# Fitting an antibody to the charged loops of Rbm12b1

How does an antibody grip loops crowded with arginine and lysine? These side chains end in positive charges that need polar partners, yet their long stems also offer surface for packing. That is the problem at this site on mouse RNA-binding protein 12B-A (Rbm12b1). Every structure and binding outcome here comes from computation, not measurement.

Target sequence: FYVHLKNLSLNTNKRDLRNLFRDTDLTNDQIKFVYKDERRTRYAFVMFKNQKDYNTALGLHKTVLQYRPVLIDPVSR

Starting antibody Fv: VH: QVQLVQSGAEVKKPGASVKVSCKGSGYTFTDYYMHWVRQAPGQRLEWIGEINPYSGDTKYNQKFKGRVTLTVDISASTAYMELSSLRSEDTAVYYCARDEGYYDAFDIWGQGTLVTVSS VL: DVVMTQSPLSLPVTPGEPASISCRSSQSLVYSEGNTYLSWYLQKPGQSPQLLIYKVSNRDSGVPDRFSGSGSGTDFTLKISRVEAEDVGVYYCMQGTHWPYTFGQGTKVEIK

Predicted complex (target, then binder):
Amino acid sequence: FYVHLKNLSLNTNKRDLRNLFRDTDLTNDQIKFVYKDERRTRYAFVMFKNQKDYNTALGLHKTVLQYRPVLIDPVSR
Amino acid sequence: QVQLVQSGAEVKKPGASVKVSCKGSGYTFTDYYMHWVRQAPGQRLEWIGEINPYSGDTKYNQKFKGRVTLTVDISASTAYMELSSLRSEDTAVYYCARDEGYYDAFDIWGQGTLVTVSS
Amino acid sequence: DVVMTQSPLSLPVTPGEPASISCRSSQSLVYSEGNTYLSWYLQKPGQSPQLLIYKVSNRDSGVPDRFSGSGSGTDFTLKISRVEAEDVGVYYCMQGTHWPYTFGQGTKVEIK
């Protein structure tokens, strides 16, 4: 179960995302930031181990994190 | 109001260095890449390099590598470009520009700083 | 470095008439699906450049809808459906797909 995070602050780290998804069972190895030629982008992928956590995450779409509404989209593998 | 305000014009001799400042206001300074671009008289715009103000990481156009240093002072919300070993062909208007970061395009530009290199 | 070539370099126009500017790159500007980093800027006389279009066809906030961008791969176009007096200046395309970022030569648009 994957979601695509968009519009992240360049300051956002994995701890910030674990806190955003604090109602899920999320660890650092489930989070992958997207890079363009070694430079950080505003994108990340997060894998959830079960449907409950995946649905919880999708429900946080447009939650403000570091002054930016985070866009959370479903991703089929 | 988002804006970038640059330091004033400079006149330098060949072989000297110049340091141009760029103060950002009205936005979270560390959330946007800062770029430097120059425009020599009658010439196209030329990208110099970028800095991530959060990490301090830089990328430079190879044309300027070894002569340019980009730095930031986060507490002052200010970016700096230092260009050393100046030549007459370095005479240009130097711009800082904010990278929106989502589009890899420069959405806010400073007013420009004229650097004149003459003997 | 990716070479960006604009055409024409000088474009005299009559107010109210359309204008079209071509930009071609020496390499494809497609970074990934949906991510072609081609942007357009206007530098009005005595001013800094200002962003018009990002990612080929998206207008920046506050840019009038008479400006439109199109193209793909290596060929791109900026169109102004009806030129106004305030549109005079030099238009630049820029590519952000490849390091270093590079600009076109500019197209000077002026009222004839």

Numbering is sequential along each chain. Initially, heavy-chain Asp31 pairs with target Arg42 and Arg68, while heavy-chain Glu50, Asp99 and Asp104 surround target Arg39. Each step modifies the incumbent, the best design so far.

## Heavy-chain Gly101 to Asp, light-chain Asn35 to Tyr

Does another acid in CDR-H3 help, alongside a ring in CDR-L1? The pair ranks worse. Originally, the glycine grazes target Arg42 and the asparagine has no stable partner. The variant cannot be placed reliably, so contacts offer no explanation.

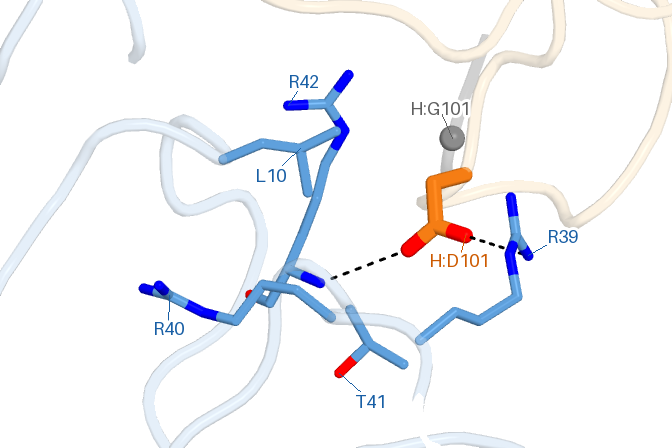
Heavy-chain Gly101 to Asp, with the old residue gray, the new orange, and target residues including Arg39 and Arg42 blue. Dashes in these pictures mark polar contacts in a single prediction; the text goes by what most predictions agree on, which may be fewer bonds.

## Heavy-chain Glu50 to Tyr and Gly101 to Trp, light-chain Trp99 to Leu

What happens when aromatic bulk is redistributed? It is predicted to be tolerated, with no gain, so the incumbent stays. Tyr50 trades a salt bridge to target Arg39 for packing, Trp101 lies against target Leu10, Arg39 and Arg42, and Leu99 keeps target Asp37 but loses Arg39. New packing may offset the lost interactions.

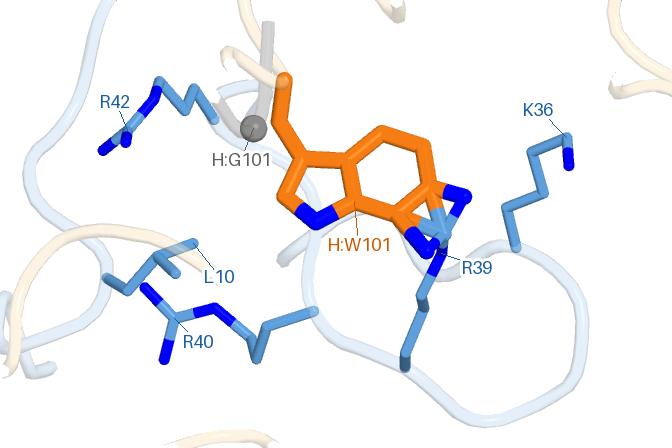
Heavy-chain Gly101 to Trp, with target Leu10, Arg39 and Arg42.

## Heavy-chain Thr28 to Ile, light-chain Asn35 to Tyr

Would a more hydrophobic CDR-H1 and CDR-L1 do better? Predicted affinity is slightly lower. Ile28 rests against target Tyr67, which threonine only brushes, while Tyr35 finds no lasting partner. Heavy-chain Asp104 also stops packing against target Lys36. Added contact evidently need not improve a design.

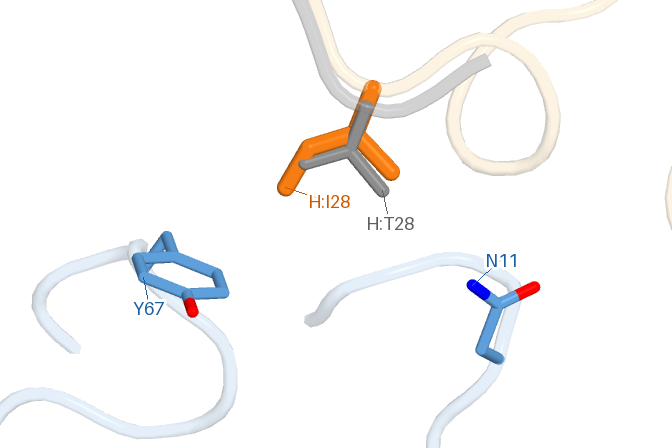
Heavy-chain Thr28 to Ile, with target Asn11 and Tyr67.

## Heavy-chain Asp104 to Trp, light-chain Asn35 to Tyr

Can tryptophan replace a CDR-H3 acid, with the same light-chain substitution? The combination is predicted to be damaging. Asp104 forms salt bridges with target Lys36 and Arg39, which a neutral ring cannot do. That is a plausible cause, although the variant has no dependable pose.

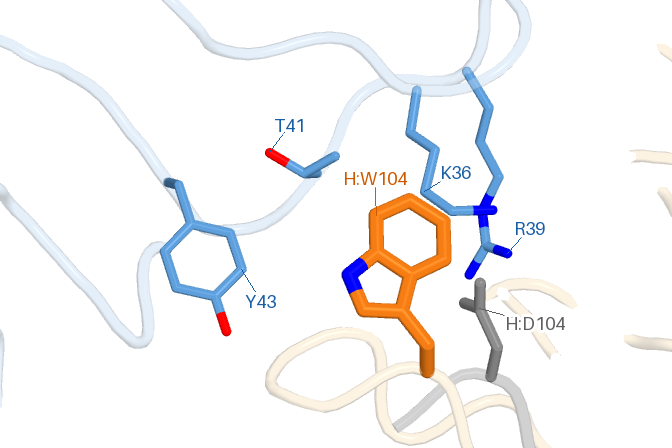
Heavy-chain Asp104 to Trp, with target Lys36 and Arg39.

## Heavy-chain Asp57 to Trp

Can tryptophan replace a CDR-H2 acid? This substitution is expected to enhance affinity and joins the incumbent. Asp57 has no steady contact, whereas Trp57 packs against target Glu38 and Arg39. The broad ring probably covers their stems, and removing a negative charge near Glu38 may also help. The gain comes despite heavy-chain Asp104 losing its packing against target Lys36.

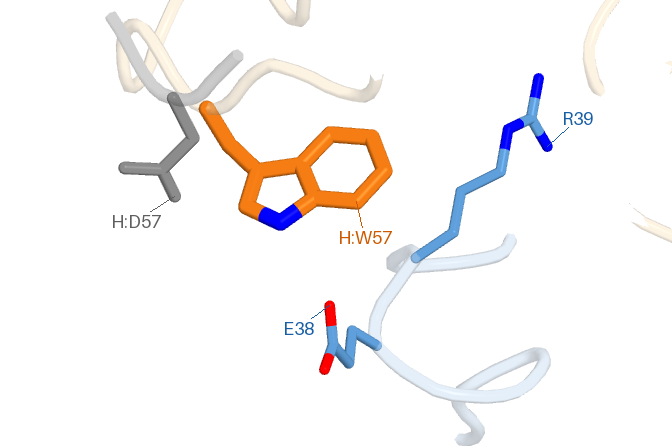
Heavy-chain Asp57 to Trp, with target Glu38 and Arg39.

## Heavy-chain Tyr54 to Ser and Trp57 to Tyr, light-chain Glu33 to Tyr

What if CDR-H2 slims down while CDR-L1 gains a ring? The design ranks worse. Tyr57 still covers target Glu38 and Arg39, and light-chain Tyr33 reaches target Phe45, but Ser54 gives up packing against target Asn11. Smaller CDR-H2 side chains may bury less surface, though no single substitution can be blamed.

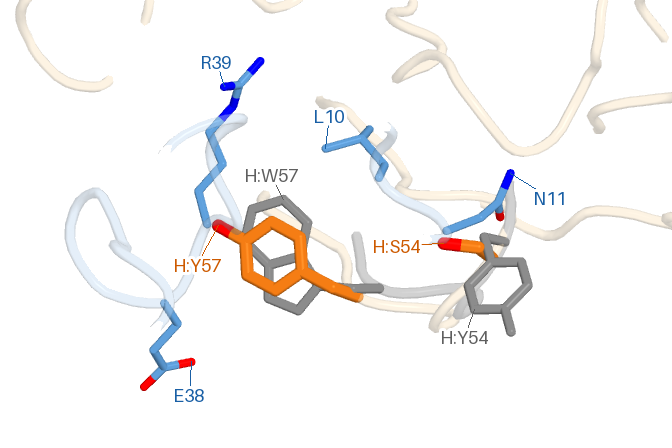
Heavy-chain Trp57 to Tyr and Tyr54 to Ser, with target Asn11, Glu38 and Arg39.

## Heavy-chain Trp57 to Asp and Glu100 to Asp, light-chain Asn35 to Tyr

How does restoring Asp57 fare with a shorter CDR-H3 acid and Tyr35? Predicted affinity is far lower. Packing against target Glu38 and Arg39 disappears at position 57, probably explaining part of the drop. Position 100 keeps its backbone hydrogen bond to target Arg42, and Tyr35 merely skims target Tyr43.

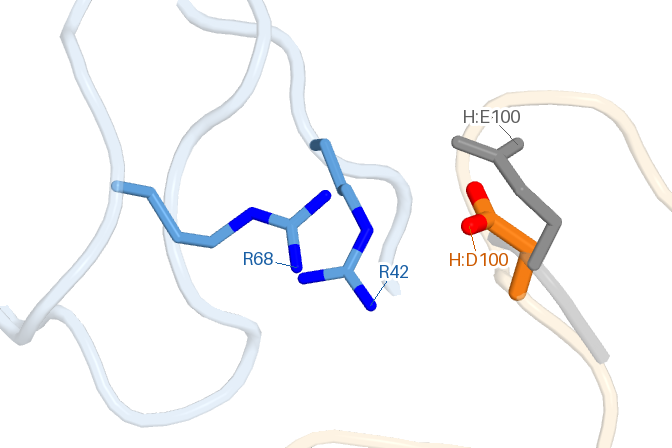
Heavy-chain Glu100 to Asp, with target Arg42 and Arg68.

## Heavy-chain Trp57 to Asp and Asp104 to Tyr, light-chain Asn35 to Tyr

Suppose Asp57 and Tyr35 come with a ring at 104 instead? This ranks far worse. It removes both the tryptophan covering target Glu38 and Arg39 and the acid bridging target Lys36 and Arg39. Both losses may matter, but the new pose is too uncertain to interpret.

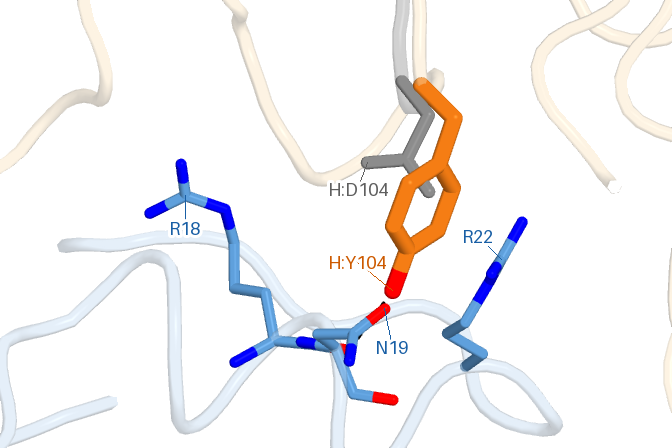
Heavy-chain Asp104 to Tyr, with the old binder overlaid on the new pose and target Arg18, Asn19 and Arg22.

## Heavy-chain Trp57 to Asp and Tyr103 to Asp, light-chain Asn35 to Tyr

And if they come with an acid at 103? The set is predicted to be severely damaging. Neither residue at 103 steadily engages the target. Tyr35 now packs against target His4 and Tyr43, but position 57 loses its hold on target Glu38 and Arg39. Tyr103 might also support its own loop, which these contacts cannot show.

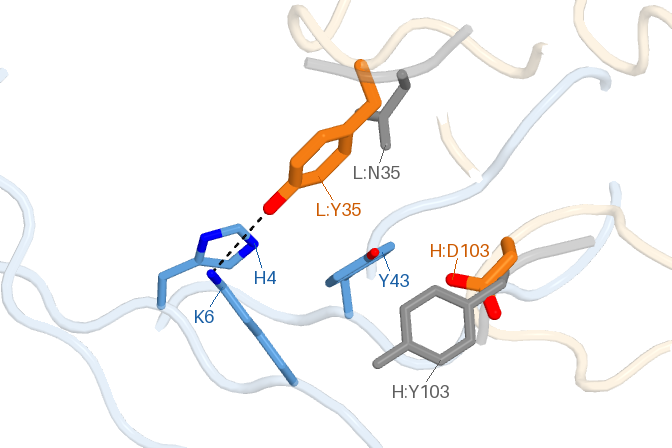
Light-chain Asn35 to Tyr and heavy-chain Tyr103 to Asp, with target His4, Lys6 and Tyr43.

## Light-chain Lys55 to Gly

What does removing a CDR-L2 side chain do? It is predicted to be advantageous, and Gly55 is carried forward with heavy-chain Trp57. Neither lysine nor glycine holds the target, so the effect appears indirect. Heavy-chain Tyr102 gains hydrogen bonds to target Asn7 and leaves target Lys6. Removing lysine may ease repulsion from this basic surface or let CDR-H3 settle differently.

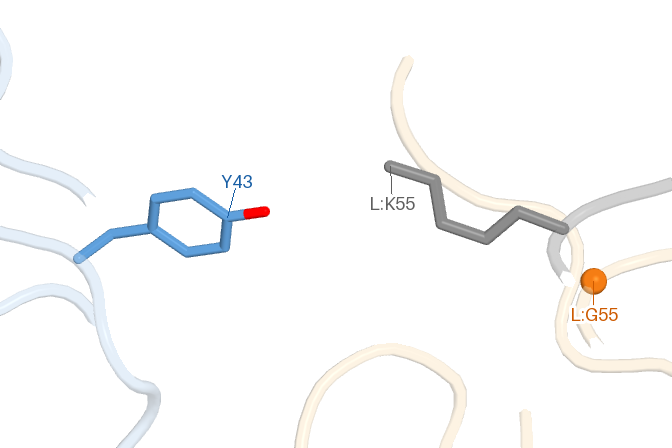
Light-chain Lys55 to Gly, with target Tyr43.

## Light-chain Trp99 to Tyr

Does a smaller ring suit CDR-L3? Predicted affinity is slightly higher, making this the incumbent. Tryptophan presses against target Asp37 and Arg39, while tyrosine only grazes them, and heavy-chain Glu50 loses packing against Arg39. These losses do not explain the gain, though reduced crowding is possible.

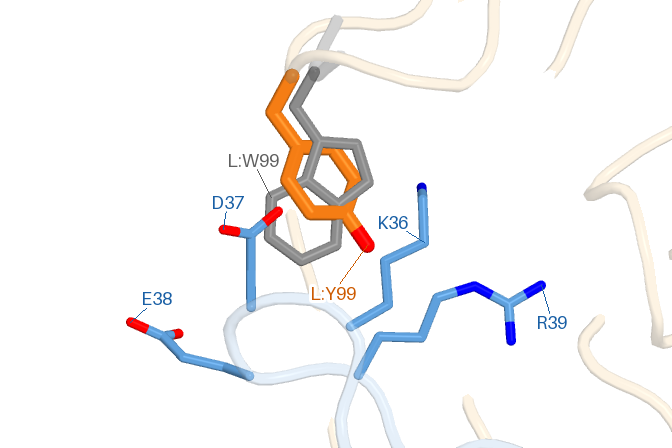
Light-chain Trp99 to Tyr, with target Asp37 and Arg39.

## Heavy-chain Tyr54 to Ser, light-chain His98 to Arg

How does Ser54 fare alongside a CDR-L3 arginine? The ranking hardly moves, and neither is kept. Serine replaces packing against target Asn11 with a hydrogen bond to the backbone of target Leu10, perhaps an even exchange. Position 98 remains without a stable partner.

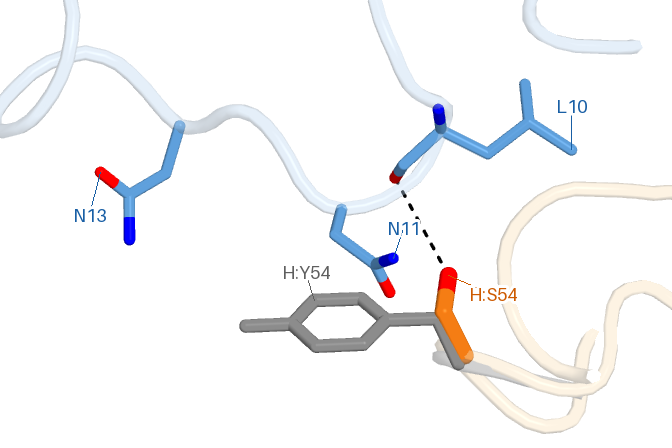
Heavy-chain Tyr54 to Ser, with target Leu10 and Asn11.

## Heavy-chain Thr28 to Glu, light-chain Gly34 to Asp

Do extra acids in CDR-H1 and CDR-L1 help? Predicted affinity is about the same, so the incumbent stands. Like threonine, Glu28 only brushes target Asn11 and Tyr67, and position 34 stays unengaged. Neither acid finds a positive partner, which may explain the indifference.

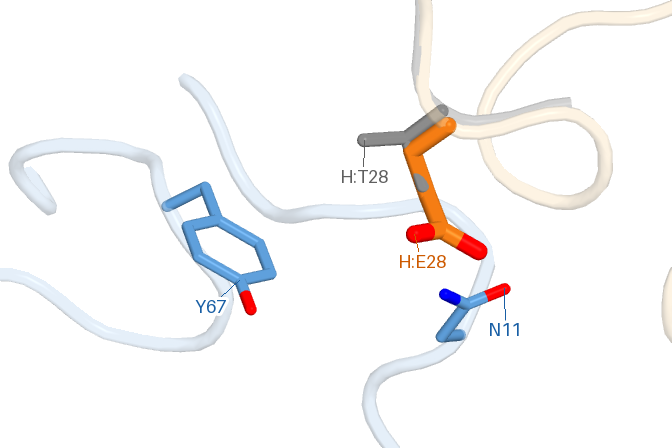
Heavy-chain Thr28 to Glu, with target Asn11 and Tyr67.

## Light-chain Tyr37 to Glu and Tyr99 to His

What if two light-chain tyrosines become more polar? This step is expected to reduce affinity. Glu37 forms a salt bridge with target Lys36 in place of tyrosine's packing, and His99 scarcely reaches target Arg39. Heavy-chain Tyr32 and Tyr102 lose hydrogen bonds to target Arg68 and Asn7, respectively. The new charge pair may not repay those losses.

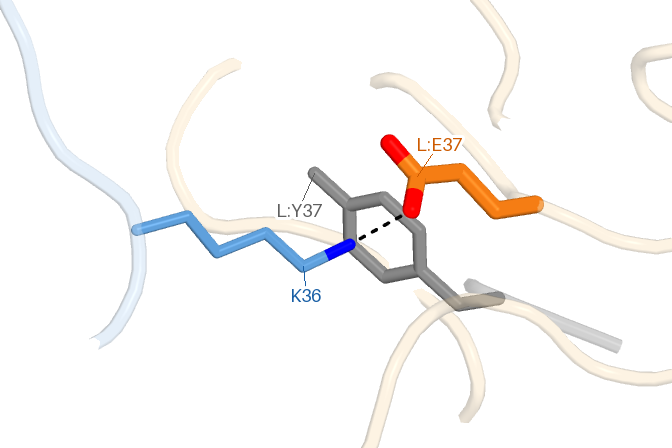
Light-chain Tyr37 to Glu, with target Lys36.

## Heavy-chain Thr28 to Glu, light-chain Ser39 to Asn

Does Glu28 behave differently with an amide in CDR-L1? The pair is predicted to be tolerated without benefit and is not adopted. Position 28 still skims target Asn11 and Tyr67, and light-chain position 39 has no lasting contact either way. A salt bridge appears between heavy-chain Lys59 and target Glu38 without lifting the ranking.

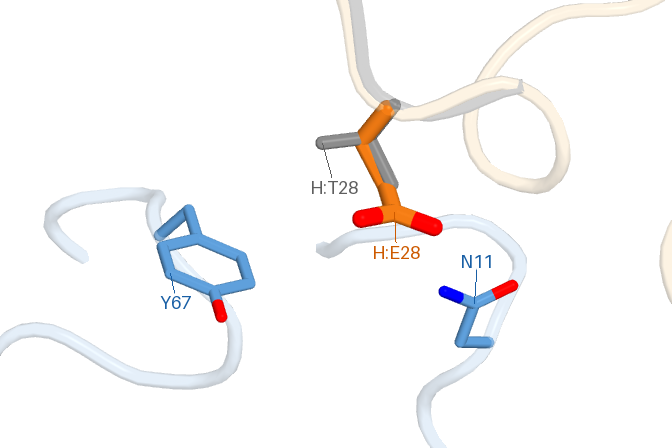
Heavy-chain Thr28 to Glu, shown with target Asn11 and Tyr67.

## Heavy-chain Trp57 with light-chain Gly55 and Tyr99

The best design carries heavy-chain Asp57 to Trp, light-chain Lys55 to Gly and light-chain Trp99 to Tyr. It ranks far better than the start, with moderate confidence in its predicted interface.

Final sequence: VH: QVQLVQSGAEVKKPGASVKVSCKGSGYTFTDYYMHWVRQAPGQRLEWIGEINPYSGWTKYNQKFKGRVTLTVDISASTAYMELSSLRSEDTAVYYCARDEGYYDAFDIWGQGTLVTVSS VL: DVVMTQSPLSLPVTPGEPASISCRSSQSLVYSEGNTYLSWYLQKPGQSPQLLIYGVSNRDSGVPDRFSGSGSGTDFTLKISRVEAEDVGVYYCMQGTHYPYTFGQGTKVEIK

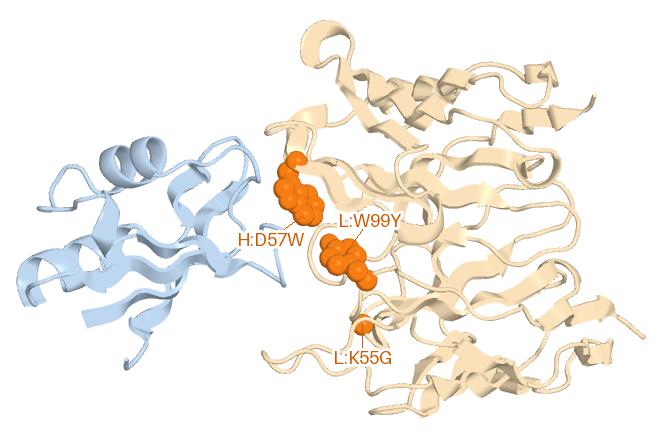
The final complex, with the target pale blue, the antibody pale orange and the substituted side chains as orange spheres.

So what does this target want? The predictions favor acids with definite partners: heavy-chain Asp31 for target Arg42 and Arg68, heavy-chain Glu50 and Asp99 for target Arg39, and heavy-chain Asp104 for target Lys36 and Arg39. Of these, Glu50 can give way to tyrosine, at least alongside other substitutions.

Around the acids, they favor aromatic side chains: heavy-chain Trp57 over target Glu38 and Arg39, heavy-chain Tyr33 against target Leu10 and Arg39, heavy-chain Tyr102 against target Asn7, Arg42 and Tyr43, and light-chain Tyr31 and Tyr37 along target Lys36. In the light chain, they prefer glycine to lysine at 55 and, slightly, tyrosine to tryptophan at 99.

Unpartnered acids bring no predicted gain. The predictions discourage giving up heavy-chain Trp57, putting a ring at heavy-chain 104, and introducing light-chain Glu37 or Tyr35, although each warning rests on substitutions made in combination.